# Changing a Minibinder for an ASCH Domain-Containing Protein, Round by Round

The target is an ASCH domain-containing protein from Salinicoccus.

Target sequence: MDIKCVEATLKDDLETYYYPNQLAVWKVTFRTLLFTRKELVVTYGDAVTGNIGIVVDVPDVSSMEADEAKVIPRGISDDAFHEKSREALRKYFIYKRRVWKIPKIECDYVDSFFVPYQVEERTTKSGDTKYYLYEPLSNMYEELKKHKVIKSFVLGEGEIKV

Starting design, a minibinder: NDMKIEYYEILMDMLAEEMEELIELLEYIKKNGASEEAYQEALEELNDVIEDFNMAFKMFEEYLESLQ

Structure prediction before any mutation:
């Protein structure tokens, strides 16, 4: 399937999984003591959990062909992302930026993209198997168990347990 | 189509609009005899917006060059 994916340097020997994300670009008009100001702000959303981040940059993405079996399905609608993003921005400007009145928040566009993750299996000195998550964008490893969504998708632990 | 191109175009358009609004404000202050302090603050803000526009333009051109 065709996806927009963040460009990253992947390790050759590892399986790659694609994690769904959303972004939106917003014009925020707000008042300080002396002026009416404008700021262009970006919200990122984890399209599985619905967690929102506020940033000032958009990713460098390219279209690619991905194995559908490696694409983690999204669980968050664009409407839900839009509403959560707007509320996050409103809180940010009122409480952290301490603007004088409720800011005007206008969405310019919404888009979606994927972030690549890789999984590495390691055998411990005792012979046990441990799984590590490699994050190509940060060039860092962490134990896969700490990333419950990816772990469940990769290892199939979403099976019926009751 | 390109997320960075669309982002930079929106950013530069927004900053250009802010420059126009600040130029109008400076003209209003000059005509209405407001304080020199108010004029200098608005001028400093205009210069900051101009610098932001120039940075956005530079980053946009660097991105476009990276696509060649």
């Amino acid at each position: 399937m065709d996806i927009k994916c963040v460009e990253a340097t992947l390790k050759d020997d590892l399986e790659t999984y694609y994690y769904p994300n959303q972004l939106a670009v917003w014009k925020v008009t707000f008042r300080t003591l002396l002026f009416t100001r404008k700021e262009l702000v970006v919200t990122y959303g984890d399209a599985v959990t619905g967690n929102i981040g506020i940033v000032v940059d958009v990713p460098d993405v390219s279209s690619m062909e991905a194995d559908e079996a490696k694409v983690i399905p999204r669980g968050i609608s664009d409407d839900a992302f839009h509403e959560k993003s707007r509320e996050a921005l409103r809180k940010y400007f009122i409480y952290k930026r301490r603007v004088w009145k409720i800011p005007k928040i206008e969405c310019d566009y919404v888009d979606s993209f994927f972030v690549p993750y890789q999984v590495e299996e390691r055998t411990t000195k005792s012979g046990d198997t441990k799984y590590y998550l490699y994050e190509p964008l940060s060039n860092m490893y962490e134990e896969l168990k700490k990333h419950k969504v990816i772990k469940s998708f990769v290892l199939g632990e979403g099976e019926i347990k009751v | 189509n390109d997320m960075k191109i669309e982002y930079y175009e929106i950013l530069m358009d927004m900053l250009a609009e802010e420059m126009e609004e600040l130029i109008e404000l400076l003209e209003y202050i000059k005509k209405n005899g407001a304080s020199e302090e108010a004029y200098q603050e608005a001028l400093e803000e205009l210069n900051d917006v101009i610098e932001d526009f120039n940075m956005a333009f530079k980053m946009f051109e660097e991105y476009l060059e990276s696509l060649q």

Nothing here has been tested in the lab; the structures, and every effect on binding, are a model's predictions.

Round 1. Two swaps go into the starting design, which serves as the first parent: Lys4Trp on helix 1 and Glu41Tyr on helix 2. The result is far inferior by the score, so the parent stays. In the parent, the binder's Lys4 forms a salt bridge with the target's Asp57 and lies against Val58 and Asp60, while Glu41 rests on the target's Leu34. The variant has no reliably predicted pose, so its new contacts cannot be read. A likely factor is that tryptophan has no positive charge to offer Asp57, though the pair of swaps leaves the blame undivided.

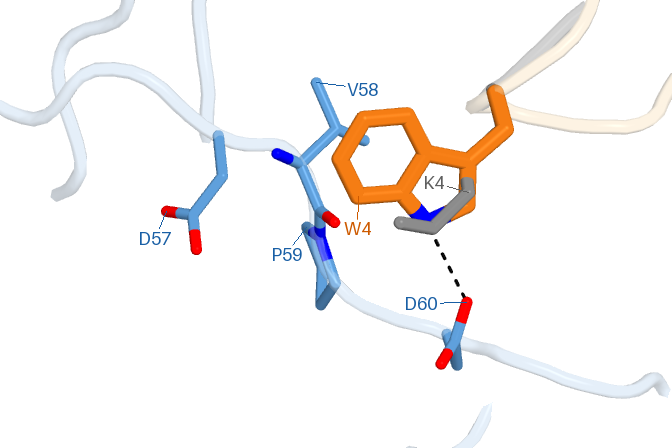
Lys4Trp in close-up, with the old side chain in gray, the new one in orange and the target's Asp57, Val58, Pro59 and Asp60 in blue. Dashes in these pictures mark polar contacts in a single prediction; the text counts only contacts that most of the models share.

Round 2. The swaps are Glu18Ala on helix 1 and Glu41Ser on helix 2. By the score the variant is level with the parent, which is kept. Before the change, the side chain of Glu18 hydrogen-bonds to the backbone of the target's Lys38 and lies along that residue. Ala18 has no lasting contact with the target, and Ser41 only grazes Leu34 and Phe35. Losing a hydrogen bond at no visible cost suggests that it adds little to the predicted binding, unless the other swap makes up for it.

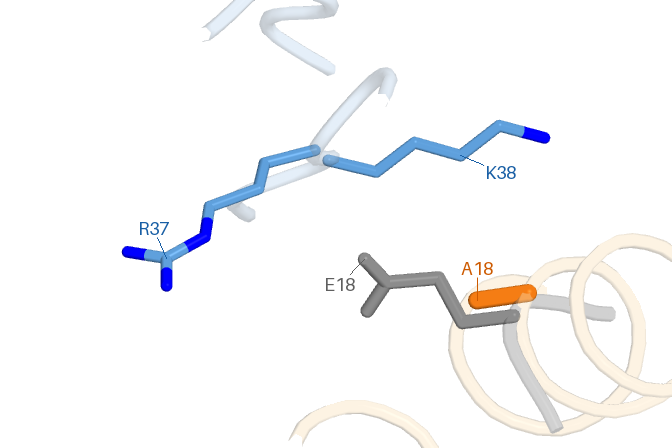
Glu18Ala in close-up, with the target's Arg37 and Lys38.

Round 3. Met55Ile and Tyr63Lys, both on helix 2, are the next swaps. Again the score shows no real difference, and the parent carries on. Residue 55 lacks a steady contact with the target before and after. At position 63, a tyrosine that only brushes the target's Asp60 gives way to a lysine that forms a salt bridge with it. Nearby contacts shift a little too: the binder's Met3 gains Val58 but loses Phe113, Lys4 gains Pro59, and Ala42 gains Phe35. The contacts do not explain why a new salt bridge brings no improvement.

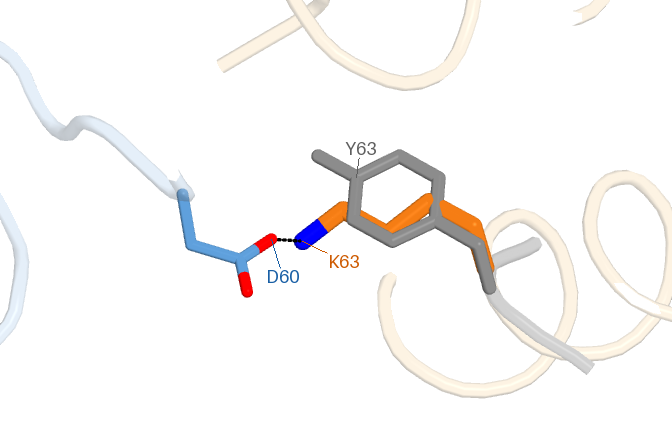
Tyr63Lys in close-up, with the target's Asp60.

Round 4. Here the swaps are Tyr7Gln and Glu18Gln, both on helix 1. The variant is far inferior by the score, and the parent is retained. Tyr7 sits among the target's Val25, Leu40, Val42 and Val58, and its side chain also hydrogen-bonds to the backbone of Val56. Glu18 holds the backbone of Lys38. With both changed, the model no longer gives a trustworthy pose. Glutamine is polar and has no aromatic ring, which probably makes it a poor stand-in for tyrosine against so greasy a surface, but the share of each swap is unknown.

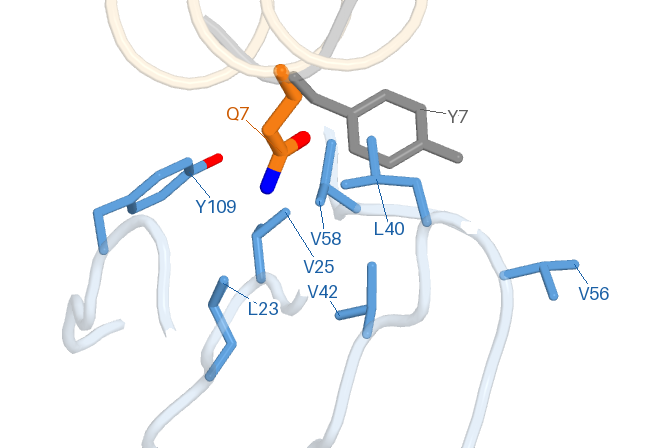
Tyr7Gln in close-up, the variant laid onto the earlier design's pose, with the target's Leu23, Val25, Leu40, Val42, Val56, Val58 and Tyr109.

Round 5. Met14Lys and Glu17Arg change two neighbors on helix 1. The score puts this pair far below the parent, which remains in place. Met14 lies across the target's Lys38, Glu39 and Leu40, and Glu17 forms a salt bridge with Lys38. No dependable pose is predicted for the variant. Both swaps bring positive charge to a spot where the target already has a lysine, so repulsion may contribute; the round cannot say which swap matters more.

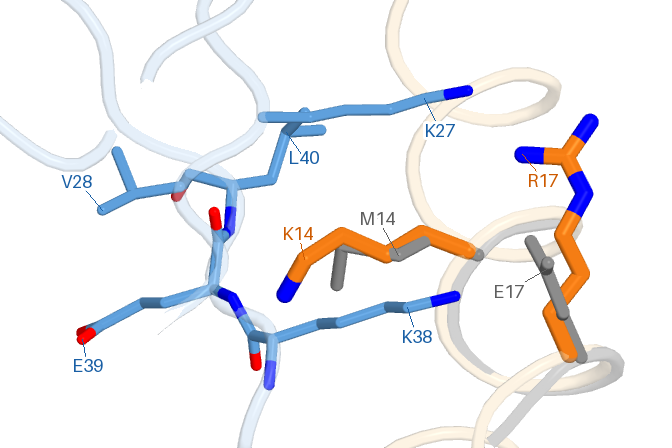
Met14Lys and Glu17Arg in close-up, the variant laid onto the earlier design's pose, with the target's Lys27, Val28, Lys38, Glu39 and Leu40.

Round 6. Position 14 changes again, this time as Met14Glu, together with Glu21Trp one helix turn or two further along. This is also far inferior by the score, and the parent does not change. The methionine's contacts with Lys38, Glu39 and Leu40 are at stake, as is the salt bridge between the binder's Glu21 and the target's Lys38. The variant's pose is too uncertain to read. Glutamate and lysine have opposite charges, yet both fare badly at 14 in their pairs, which hints that an uncharged, greasy side chain is what suits Leu40.

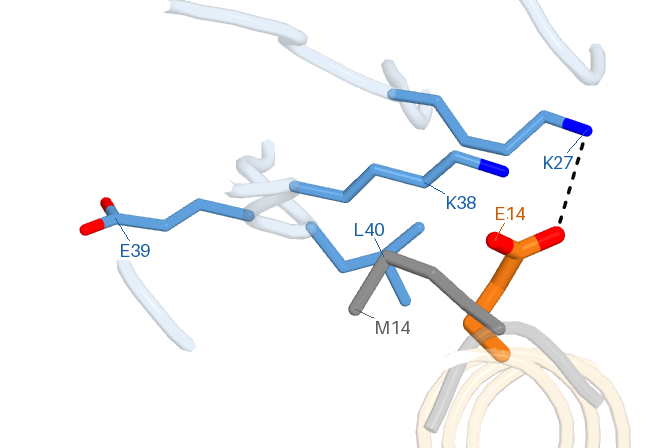
Met14Glu in close-up, with the target's Lys27, Lys38, Glu39 and Leu40.

Round 7. Lys4Phe and Glu17Trp put aromatic rings at two charged positions on helix 1. The outcome is far inferior by the score, so the parent holds. Lys4 gives up its salt bridge with the target's Asp57, and Glu17 gives up its own with Lys38. Once more there is no pose to rely on. The simplest inference is that a ring cannot replace a charge paired with an opposite charge, although the two losses are not separated.

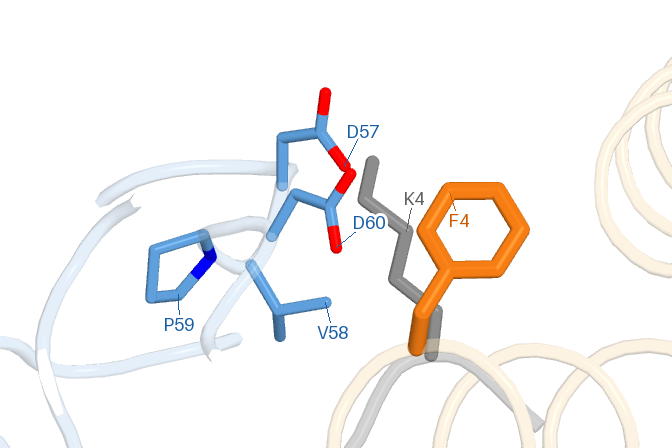
Lys4Phe in close-up, with the target's Asp57, Val58, Pro59 and Asp60.

Round 8. The swaps are Asp2Asn, in the loop before helix 1, and Asp48Arg on helix 2. This variant is superior by the score and becomes the new parent, carrying both swaps forward. Neither original aspartate has a steady contact with the target, and Asn2 has none either. Arg48 comes close to the target's Arg37, a like charge that should be unfavorable if anything. Elsewhere, the binder's Tyr63 now hydrogen-bonds to Asp60 and lies against it. The direct contacts of the swapped residues do not explain the gain, and neither swap can be credited alone.

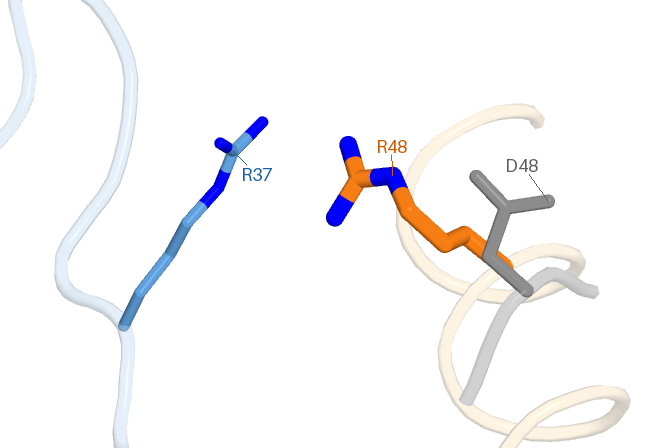
Asp48Arg in close-up, with the target's Arg37.

Round 9. A single swap, Glu6Val on helix 1, is made. It is superior by the score, and Val6 joins the parent. Both the old glutamate and the new valine lie against the target's Tyr109, but valine is greasy and uncharged, which probably suits an aromatic ring better. Other contacts move as well: Ile10 reaches Val25, and Glu17 now forms a salt bridge with the target's Lys27. The backbone hydrogen bond from the binder's Met3 to Tyr109 is lost.

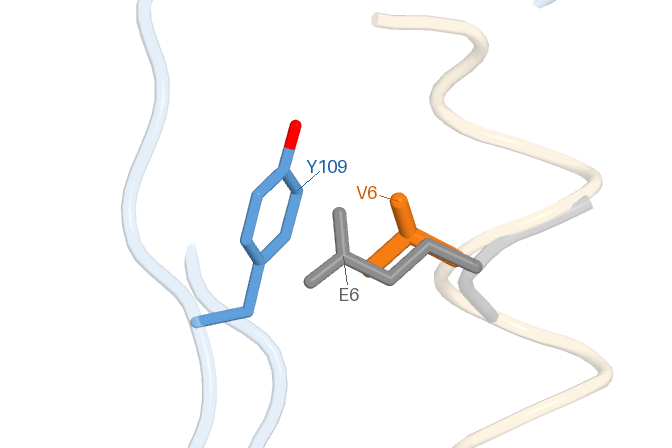
Glu6Val in close-up, with the target's Tyr109.

Round 10. Ala38Asp, on helix 2, is also made alone. The score hardly separates it from the parent, which stays. The small alanine only skims the target's Leu34, whereas the aspartate rests against it, and the binder's Leu22 picks up Phe35. More contact does not mean better predicted binding here, perhaps because a charged group gains little from a greasy leucine.

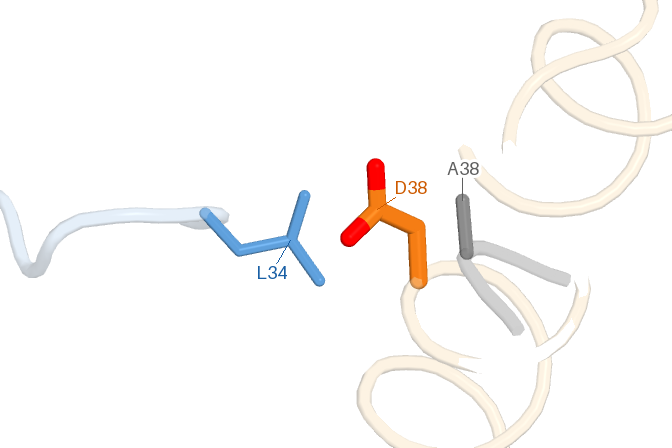
Ala38Asp in close-up, with the target's Leu34.

Round 11. Glu17Ile and Leu25Tyr come together on helix 1. The pair is inferior by the score, and the parent is unchanged. Glu17 loses its salt bridge with the target's Lys27, and Ile17 does no more than graze Lys38. Tyr25 touches Phe35 more loosely than Leu25 did. Ala42 gains Phe35, but Ile10 loses Val25 and Met14 loses Lys27. An uncharged side chain at 17 cannot pair with a lysine, a plausible part of the cost, with the tyrosine's part unresolved.

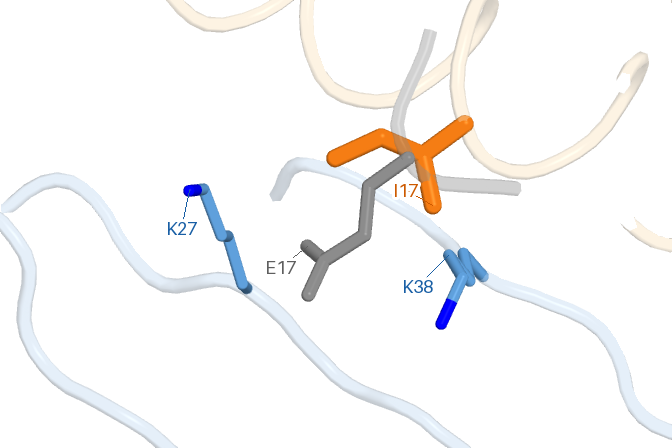
Glu17Ile in close-up, with the target's Lys27 and Lys38.

Round 12. The swaps are Glu21Ser on helix 1 and Glu41Tyr on helix 2. By the score this is inferior to the parent, which is kept. Tyr41 does widen its contact, covering both Leu34 and Phe35 of the target, and Met3 gains Tyr109. Against that, Ser21 drops the salt bridge with Lys38, Ile10 loses Val25, and Glu17 loses its salt bridge with Lys27. The lost charge pairing may outweigh the added aromatic contact, but the two swaps are not tested apart here.

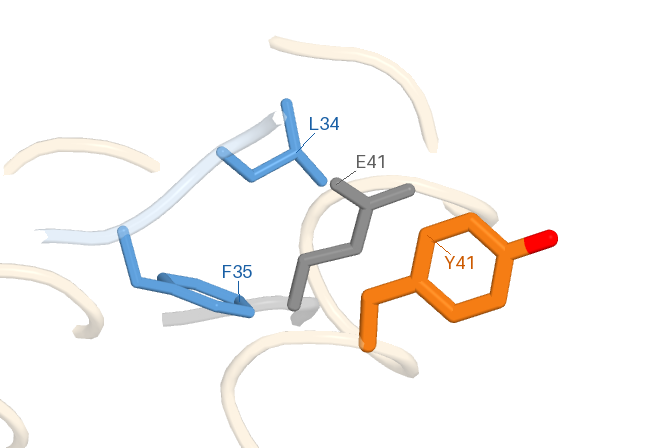
Glu41Tyr in close-up, with the target's Leu34 and Phe35.

Round 13. Tyr7Arg and Glu21Gln, both on helix 1, are tried next. The variant is far inferior by the score, leaving the parent as it was. Tyr7 lies against the target's Val25, Leu40, Val42 and Val58, and Glu21 forms its salt bridge with Lys38. The variant's pose cannot be trusted. A positively charged arginine is probably unwelcome among those greasy side chains, while glutamine has no charge for Lys38; how much each contributes is open.

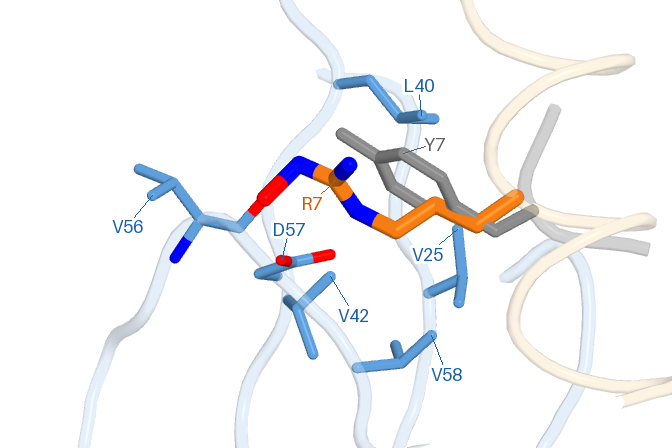
Tyr7Arg in close-up, with the target's Val25, Leu40, Val42, Val56, Asp57 and Val58.

Round 14. Glu21Val is the only swap. It is inferior by the score, so Glu21 stays in the parent. With no second swap, the drop belongs to this position. Val21 has no steady contact with the target, and the salt bridge with Lys38 is gone, as expected when a charged side chain becomes a greasy one. Ile10 also loses Val25, and Glu17 loses its salt bridge with Lys27.

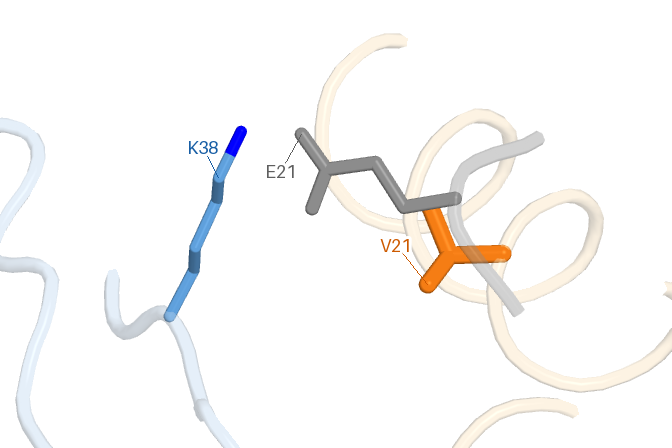
Glu21Val in close-up, with the target's Lys38.

Round 15. Asp13Ala on helix 1 is paired with Ala42Val on helix 2. The pair is superior by the score, and both swaps enter the parent. Residue 13 has no steady contact with the target in either form. Val42 brushes Phe35, where Ala42 lightly touched both Leu34 and Phe35. Around them, Leu22 gains Phe35 and Glu45 lies against Arg37. The larger, greasy valine may help settle this edge, but the contacts give only a partial explanation and do not divide the credit.

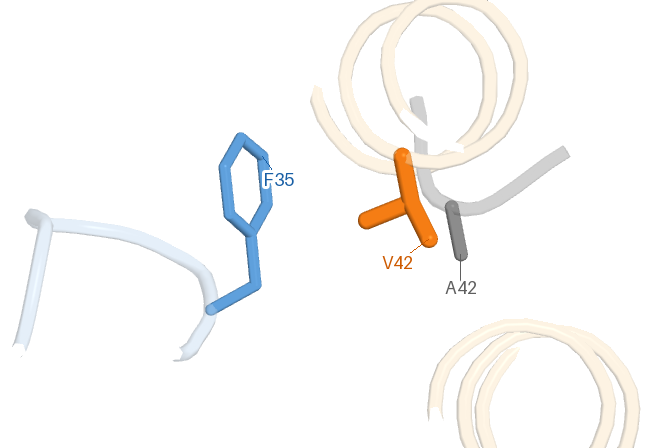
Ala42Val in close-up, with the target's Phe35.

Round 16. Tyr7Ile and Leu22His are swapped on helix 1. The result is inferior by the score, and the parent remains. Ile7 keeps Val25 and Val58 but loses Leu40, Val42 and the side-chain hydrogen bond to the backbone of Val56. His22 still lies against Phe35. Meanwhile Met3 trades Pro59 for Tyr109, Lys4 shifts its salt bridge from Asp57 to Asp60, and Glu17 loses contact with Lys38. Isoleucine is greasy but has neither ring nor hydroxyl, which probably accounts for some of the drop.

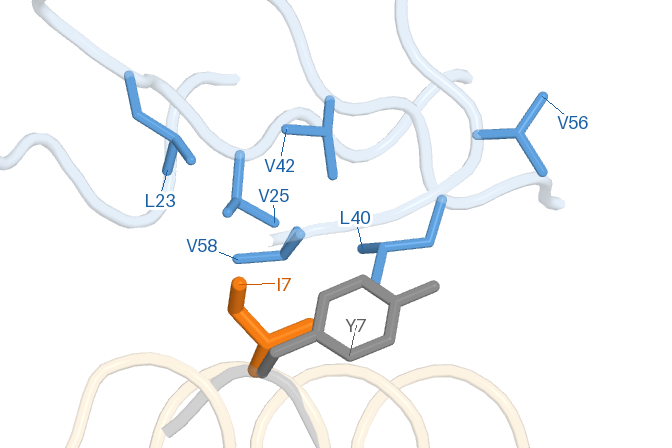
Tyr7Ile in close-up, with the target's Leu23, Val25, Leu40, Val42, Val56 and Val58.

The best design overall is therefore the parent from round 15, with Asp2Asn, Glu6Val, Asp13Ala, Ala42Val and Asp48Arg. It is far superior to the starting design by the score, and its interface is predicted with confidence. Whether it binds in reality is unknown.

Final design: NNMKIVYYEILMAMLAEEMEELIELLEYIKKNGASEEAYQEVLEELNRVIEDFNMAFKMFEEYLESLQ

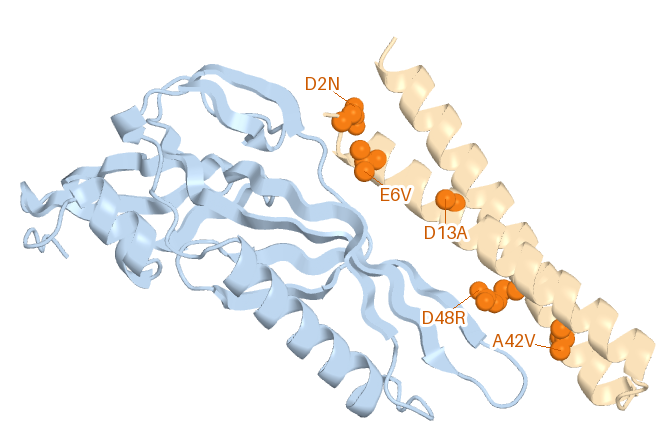
The whole final complex, with the target in pale blue, the binder in pale orange and the side chains that differ from the start as orange spheres.

What this target wants from a binder

The predictions favor a helix 1 that mixes greasy and charged side chains. Position 7 favors tyrosine, which combines a ring for the target's Val25, Leu40, Val42 and Val58 with a hydrogen bond to the backbone of Val56; glutamine, arginine and isoleucine all appear in inferior variants, each with a companion swap. Position 14 favors methionine over a charged side chain, and position 6 favors valine over glutamate beside Tyr109, a swap tested alone.

Charge matters where the target offers its opposite. Lysine at position 4 suits Asp57, and glutamates at 17 and 21 suit Lys27 and Lys38. Only the case for Glu21 rests on a swap made alone; the others are consistent but shared with companions.

Helix 2 looks more forgiving around Leu34, Phe35 and Asp60, where several swaps leave the score level. Valine at 42 and arginine at 48 belong to superior pairs, without proof that either is the cause.

What the predictions advise against is placing charge against the greasy patch, removing glutamate from position 21, or assuming that one more contact means stronger binding.